# Redesigning a minibinder against ImmR

The site on ImmR, a bacterial helix-turn-helix transcriptional regulator, mixes aliphatic and aromatic side chains with charged ones. A binder has to cover the greasy surface while leaving the polar groups either solvated or paired.

Target: MKYKVKIQELRKEKGLSQQELADKLNISQMMISKYENKSIDPSLERLVEIASILDVSLDELVEFNKIHDKYSKEIKNKW

Starting binder, 93 residues: SRLTVEEAVDLTIDTIRRNPGGAAPDSEDGEVAYLLLAIAIDRLLLVARARGETVDEARVERLLEAARRTGGERDAATAREVYEIVRAFRERR

This is the structural model for those sequences.
């Protein structure tokens, strides 16, 4: 697919349960479970919100596939 | 040497425009373009915060002008929309 979202990995790294993250997002734990097992893709707004709550950069949260990864790397290399 | 953040946003938007599917916001390529732009803007805000700086209206206008220079008024409007989304969540904390 176009990219992968590392919600479970980063959530666990920050010591949050699925329920705790769901509460902070004001959504159900079921929705967090669906994000983490990839059955639903979060919207851009949701991704930014999750990154903010987990106190990680959006760049840390998202991993692009090989085709799109070159664009991300080009941007990072220019910074 | 490294680009300014504004130049990085210019490059991001130019890169997105060269992707044939990247302009359509509801397509898979359009979604990636939005996400790449969001990543660039997120870095702008996070770097400014790490330096103890605030992002003010003049900086926003430079960002929008850079987008306009690269991709015209549509890309400037898109950059403003993404900037407002990212700012809304980063500055609430």
């Amino acid at each position: 697919m176009k990219y992968k979202v590392k919600i479970q990995e980063l959530r666990k790294e920050k010591g949050l349960s699925q329920q705790e993250l769901a509460d902070k997002l004001n959504i159900s734990q079921m929705m967090i479970s669906k994000y983490e097992n990839k059955s639903i893709d979060p919207s851009l707004e949701r991704l930014v919100e999750i990154a903010s709550i987990l106190d990680v950069s959006l760049d840390e949260l998202v991993e692009f596939n090989k085709i799109h990864d070159k664009y991300s790397k080009e941007i990072k290399n220019k910074w | 040497s490294r680009l300014t953040v504004e130049e990085a946003v210019d490059l991001t938007i130019d890169t997105i425009r060269r992707n044939p599917g990247g302009a359509a916001p509801d397509s898979e390529d359009g979604e990636v373009a939005y996400l790449l732009l969001a990543i660039a803007i997120d870095r702008l805000l996070l770097v400014a915060r790490a330096r103890g700086e605030t992002v003010d209206e003049a900086r926003v206008e430079r960002l929008l002008e850079a987008a306009r220079r690269t991709g015209g008024e549509r890309d400037a409007a898109t950059a403003r929309e993404v900037y407002e989304i990212v700012r809304a969540f980063r500055e609430r904390r």

Every structure and binding change here is a computed prediction, not a measurement.

At the outset, the binder's helix 2 lies across target L44, L58 and F64, helix 4 covers target E45, V48 and E49, and helix 1 meets target Y71, I75 and K78. Replacements are always in the binder, and each mutant is built on the working design, the best so far.

## L3V and A8F

Should the binder carry L3V and A8F, its predicted affinity holds steady. Binder A8 in helix 1 only grazes target W79, whereas F8 packs against W79 and I75. Binder V47 also reaches W79, while loop position 3 gives up a faint touch on target K78. The extra hydrophobic contact brings no net gain, and neither replacement is kept.

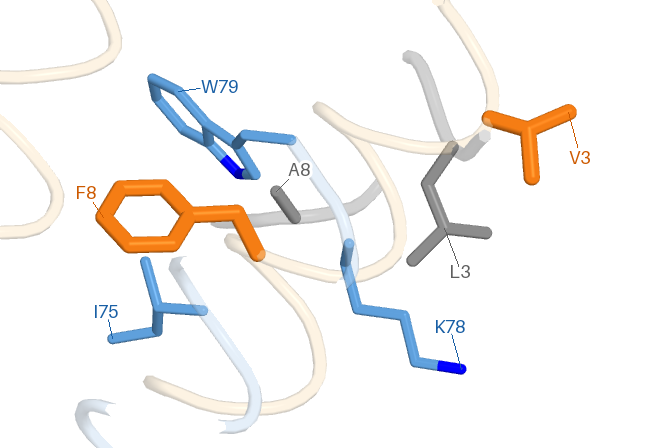
A8F and L3V near target I75, K78 and W79, with old side chains gray, new ones orange and target residues blue. Only one of the repeated predictions is pictured each time, with dashes for its possible hydrogen bonds; the text counts only contacts that most of the models share.

## A8Q and R43Y

With A8Q and R43Y, modelled binding suffers. Both original residues lightly touch target W79. In a shifted pose, Y43 on helix 2 hydrogen-bonds to target D59 and packs on D59 and F64, while Q8 only brushes target F64 and H68. The new contacts may come at the price of a poorer overall fit, and the pair is dropped.

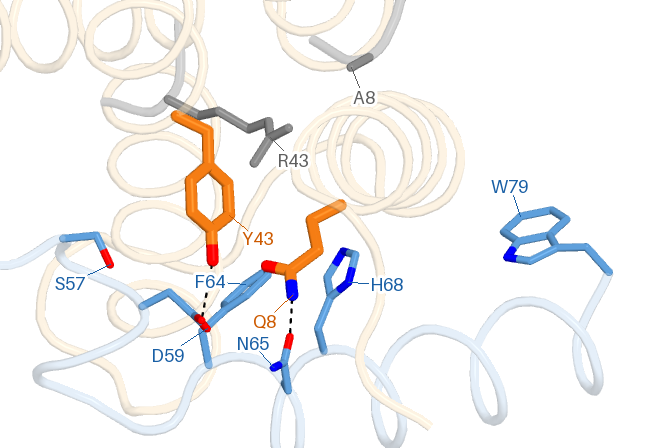
R43Y and A8Q with target S57, D59, F64, N65, H68 and W79.

## N19H and V32I

With N19H and V32I, the binder is predicted to bind more avidly. On helix 2, I32 keeps valine's contacts with target K2, F64 and H68 and adds Y3. Loop residue 19 goes from grazing target Y71 to having no steady partner. Isoleucine's extra carbon plausibly fills the site better, though the two effects cannot be separated. This mutant becomes the working design.

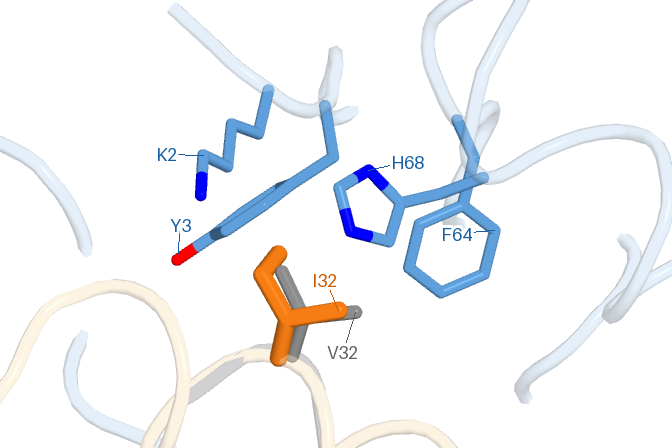
V32I among target K2, Y3, F64 and H68.

## R43Y and R90A

The R43Y, R90A mutant is a weaker predicted binder than the working design. Binder R43 now forms a salt bridge with target D59 and packs on W79; tyrosine hydrogen-bonds to D59 but loses the charge pairing and W79. On helix 4, A90 cannot make arginine's hydrogen bond to the target V56 backbone, which binder R93 takes over as the pose shifts. Losing either arginine could explain the decline, so both stay.

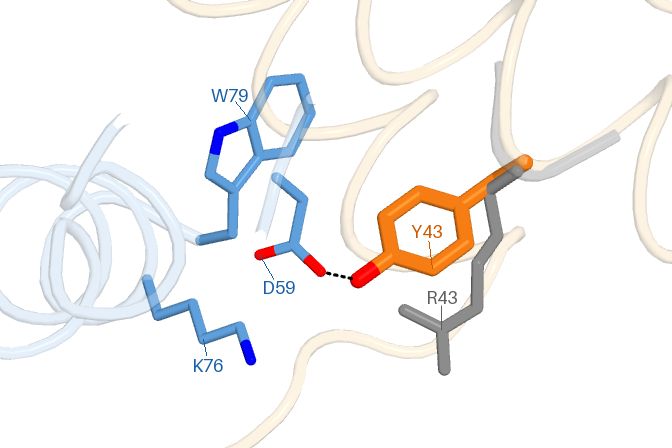
R43Y with target D59, K76 and W79.

## R2P

Should the binder carry R2P, its computed affinity stays about level. This N-terminal loop residue trades a glancing contact with target W79 for one with K78. It seems too peripheral for its charge or flexibility to matter much, and the working design is unchanged.

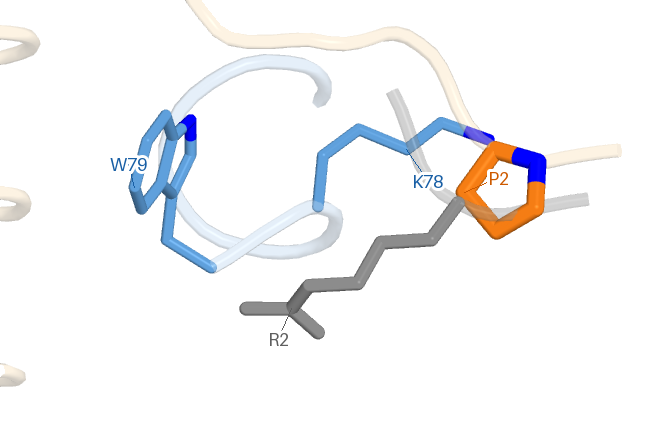
R2P beside target K78 and W79.

## L35I and F89N

As for L35I and F89N, predicted binding declines. On helix 2, I35 meets the same target residues as leucine: Y3, V62 and F64. On helix 4, N89 retains target V48 and E49 but loses the packing on E45 and the backbone hydrogen bond to S52. Exchanging a broad ring for a small amide is the likelier cause, though it is not tested alone. Neither is kept.

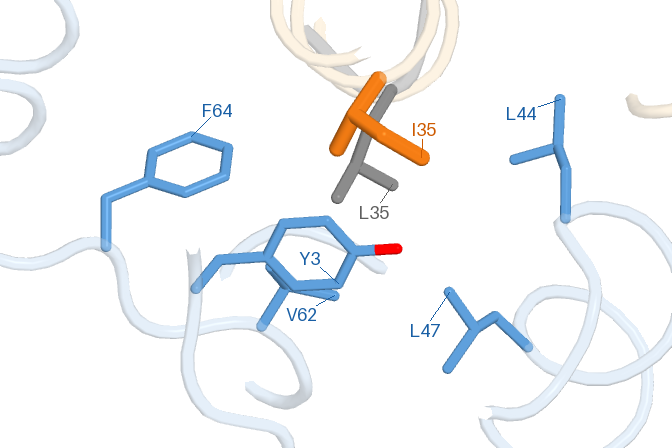
L35I with target Y3, L44, L47, V62 and F64.

## D56S

With D56S, the binder is expected to bind far more avidly. Neither aspartate nor serine at this loop position has a steady target contact. Elsewhere, binder E28 gains a hydrogen bond to target H68, binder Y34 packs on target L44, and binder I39 reaches target I75, while the T15–Y71 and I32–Y3 binder–target contacts lapse. The effect appears indirect, perhaps through loop conformation or reduced negative charge near an acidic target. D56S joins the working design.

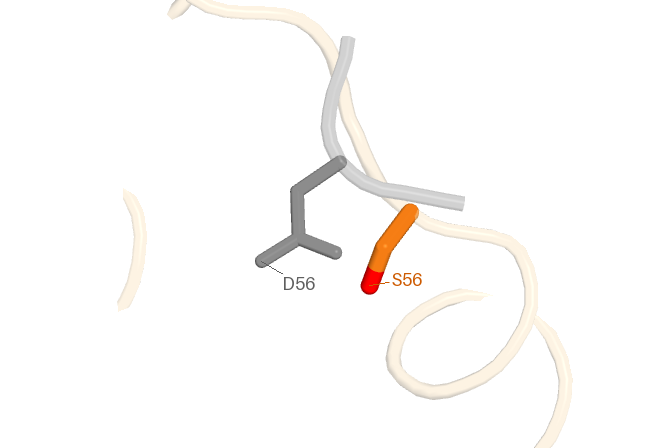
D56S, with the old binder laid onto the new pose and no target residue close enough to draw.

## L44W and I85L

The L44W, I85L mutant is a far weaker predicted binder than the working design. Binder W44 on helix 2 packs on target W79, which leucine only grazes, and L85 on helix 4 keeps isoleucine's contacts with target L44 and E45. Helix 1, however, loses binder L11's packing on W79 and binder D14's salt bridge to target K78. The bulky indole may crowd that region. Both are discarded.

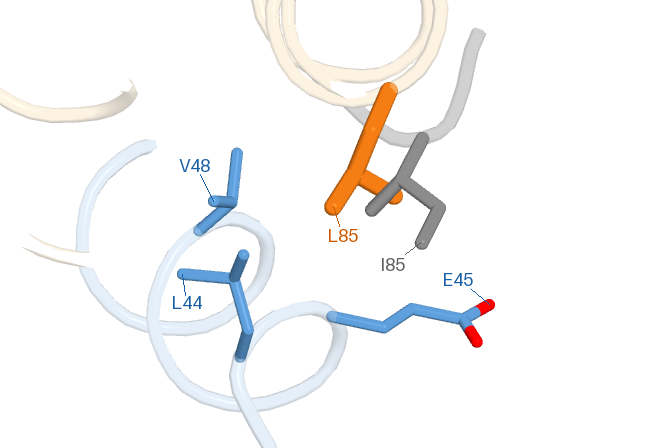
I85L against target L44, E45 and V48.

## D14H and R49N

Should the binder carry D14H and R49N, its predicted affinity falls sharply. Binder D14 on helix 1 pairs with target K78, and R49 on helix 2 lightly touches target D55; neither new residue has a steady partner. Binder H19 also loses its packing on target E74. Removing charges that complement the target probably contributes, and the working design stands.

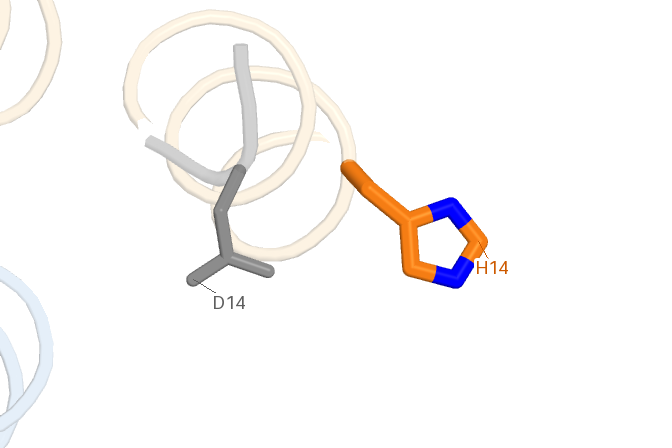
D14H, with the old binder laid onto the new pose and no target residue near enough to show.

## E28A

In the case of E28A, modelled binding is essentially unaffected. The glutamate on helix 2 packs on target K2 and hydrogen-bonds to H68, while alanine just brushes K2. That bond seems dispensable, perhaps because water serves these groups equally well. E28A is not carried forward.

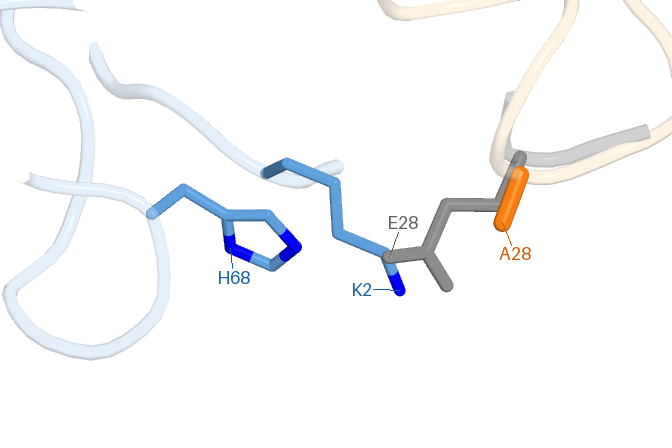
E28A near target K2 and H68.

## E31Q and I39N

With E31Q and I39N, the binder is predicted to bind much less avidly. Both sit on helix 2. Q31 reduces a salt bridge with target K2 to a neutral hydrogen bond. Binder I39 packs on target L58, D59, F64 and I75, whereas N39 loses F64 and only skims the rest. An amide is a poor match for this largely hydrophobic patch, though the lost charge may also count. The pair is dropped.

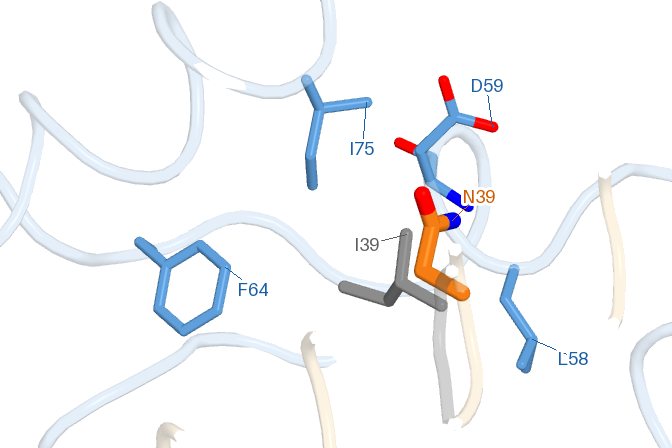
I39N with target L58, D59, F64 and I75.

## T12Y and I32F

The T12Y, I32F mutant is computed to be a much weaker binder than the working design. On helix 1, Y12 loses threonine's faint touch on target W79. Binder F32 leaves target K2 and H68 for F64 and I67, keeping Y71. The pose shifts, and binder L3 and A8 come off W79. One or both rings may be too large for the original arrangement, and neither is retained.

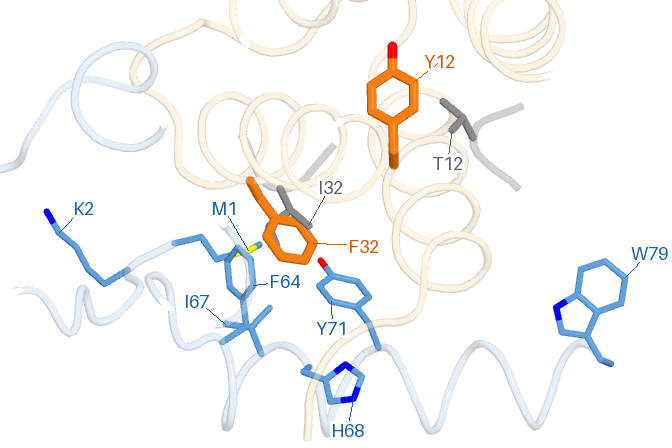
I32F and T12Y with target M1, K2, F64, I67, H68, Y71 and W79.

## A38P and D42E

Should the binder carry A38P and D42E, its expected affinity drops steeply. P38 adds target L58 to alanine's contact with target L44, but proline lacks the backbone NH that mid-helix bonding needs. E42 keeps aspartate's hydrogen bond to the target L58 backbone, yet its longer chain brings negative charge near target D59. Strain in helix 2 and repulsion are both plausible, and the working design stays.

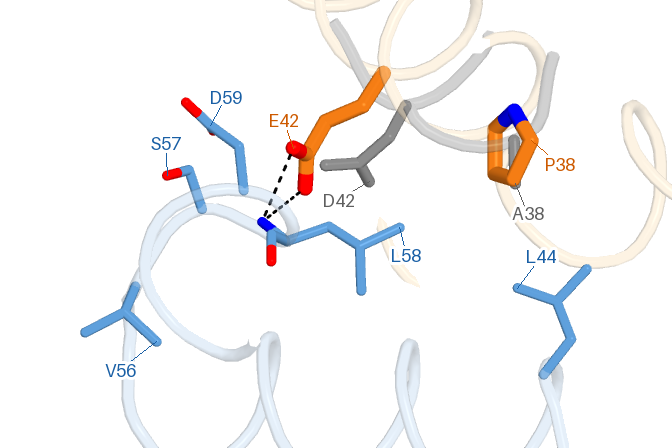
D42E and A38P with target L44, V56, S57, L58 and D59.

## R18E and E28V

With R18E and E28V, predicted binding improves. Binder R18 on helix 1 holds a positive charge near target K78. E18 turns that repulsion into a salt bridge, replacing binder D14 as the lysine's partner, although it sits near the like charge of target E74. V28 packs on target K2 without bonding to H68. Since E28A changes little, the charge reversal is the likelier source, but valine may contribute. Both enter the working design.

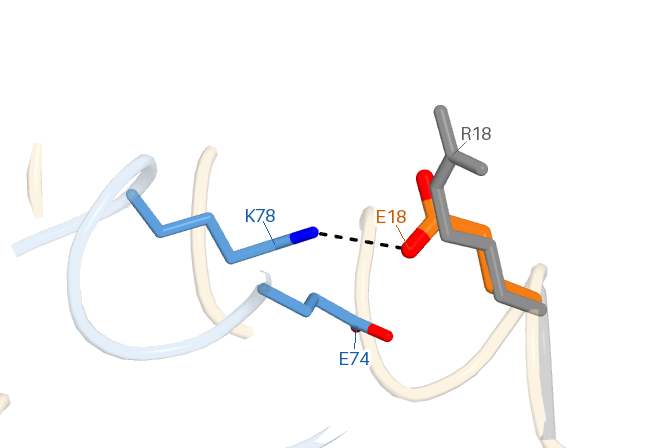
R18E beside target E74 and K78.

## L36N and R43F

With L36N and R43F, the binder is expected to hold the target far less tightly. On helix 2, L36 packs on target F64, Y71 and I75; the polar N36 meets only F64 and I67. F43 abandons target D59 and W79 for Y71 and I75, and binder L11 loses target K78 and W79. The pose shifts, as with every aromatic tried at 43, suggesting that arginine helps set the register, although it is never replaced alone. Both are discarded.

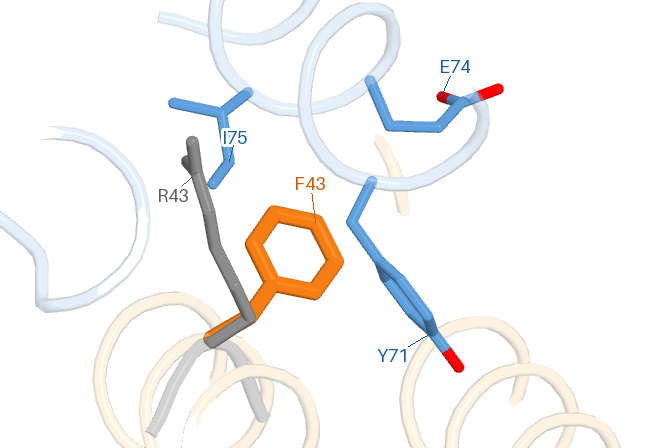
R43F near target Y71, E74 and I75, with the old binder laid onto the new pose.

## D14F and I39V

The D14F, I39V mutant is a far weaker predicted binder than the working design. Binder D14 now only grazes target K78, and F14 packs on target Y71 instead. The shorter V39 keeps target L58, D59 and F64 but misses I75. Binder E18 also loses its salt bridge to K78, and H19 its hydrogen bond to target E74. An underfilled patch or a disturbed helix 1 could be responsible. Neither replacement is kept.

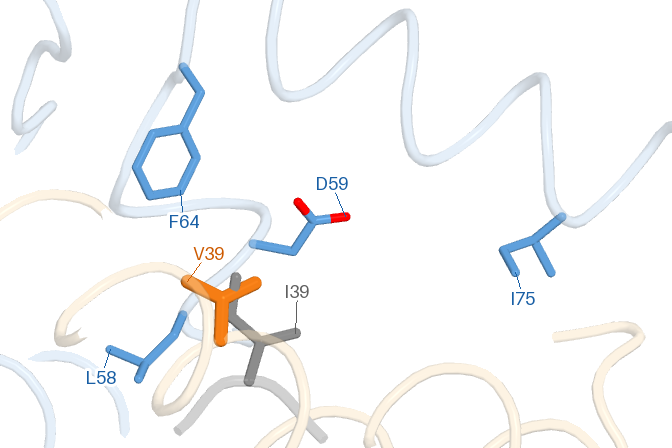
I39V with target L58, D59, F64 and I75.

## A8V

Should the binder carry A8V, its predicted affinity falls steeply. Binder A8 now packs on target W79, but V8 has no steady contact, and the salt bridges from binder E18 to target K78 and binder E31 to target K2 disappear. Size alone is a doubtful explanation, since the earlier mutant with F8 holds level. Valine's β-branch may fit this helical position poorly. Alanine stays.

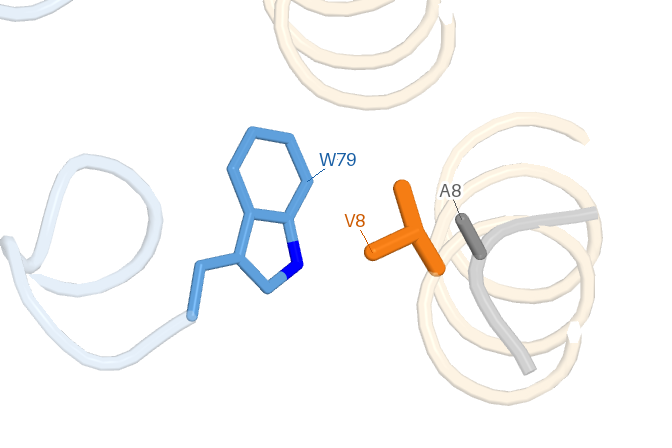
A8V next to target W79.

## What this target wants

The best design carries R18E, N19H, E28V, V32I and D56S. It is predicted to bind far better than the starting binder, with a confidently modelled interface.

Final binder: SRLTVEEAVDLTIDTIREHPGGAAPDSVDGEIAYLLLAIAIDRLLLVARARGETVSEARVERLLEAARRTGGERDAATAREVYEIVRAFRERR

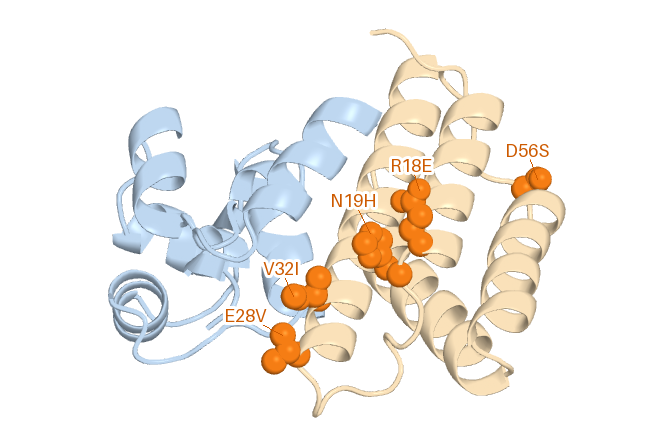
The final complex, with the target pale blue, the binder pale orange and side chains that differ from the start as orange spheres.

The predictions favor an aliphatic face on helix 2: binder I32 against target K2, H68 and Y71, and L35, L36 and I39 around target F64, with I39 long enough to reach I75. On helix 4, binder I85, V86 and the ring of F89 cover the stretch from target L44 to E49. On helix 1, A8 and L11 lie against target W79.

Around this core, they favor complementary charges: binder E18 for target K78, E31 for target K2 and R43 for target D59. Binder D42 and R90 bond to the target backbone at L58 and V56. Away from the interface, serine is clearly preferred to aspartate at binder position 56, while position 28 does well without its acid.

They disfavor valine at binder position 8. On the less certain evidence of paired replacements, they also disfavor asparagine at 36, 39 or 89, aromatics at 12, 32, 43 or 44, proline at 38, a longer acid at 42, and loss of D14. A new local contact seems to be worth little when it unsettles the rest of the interface.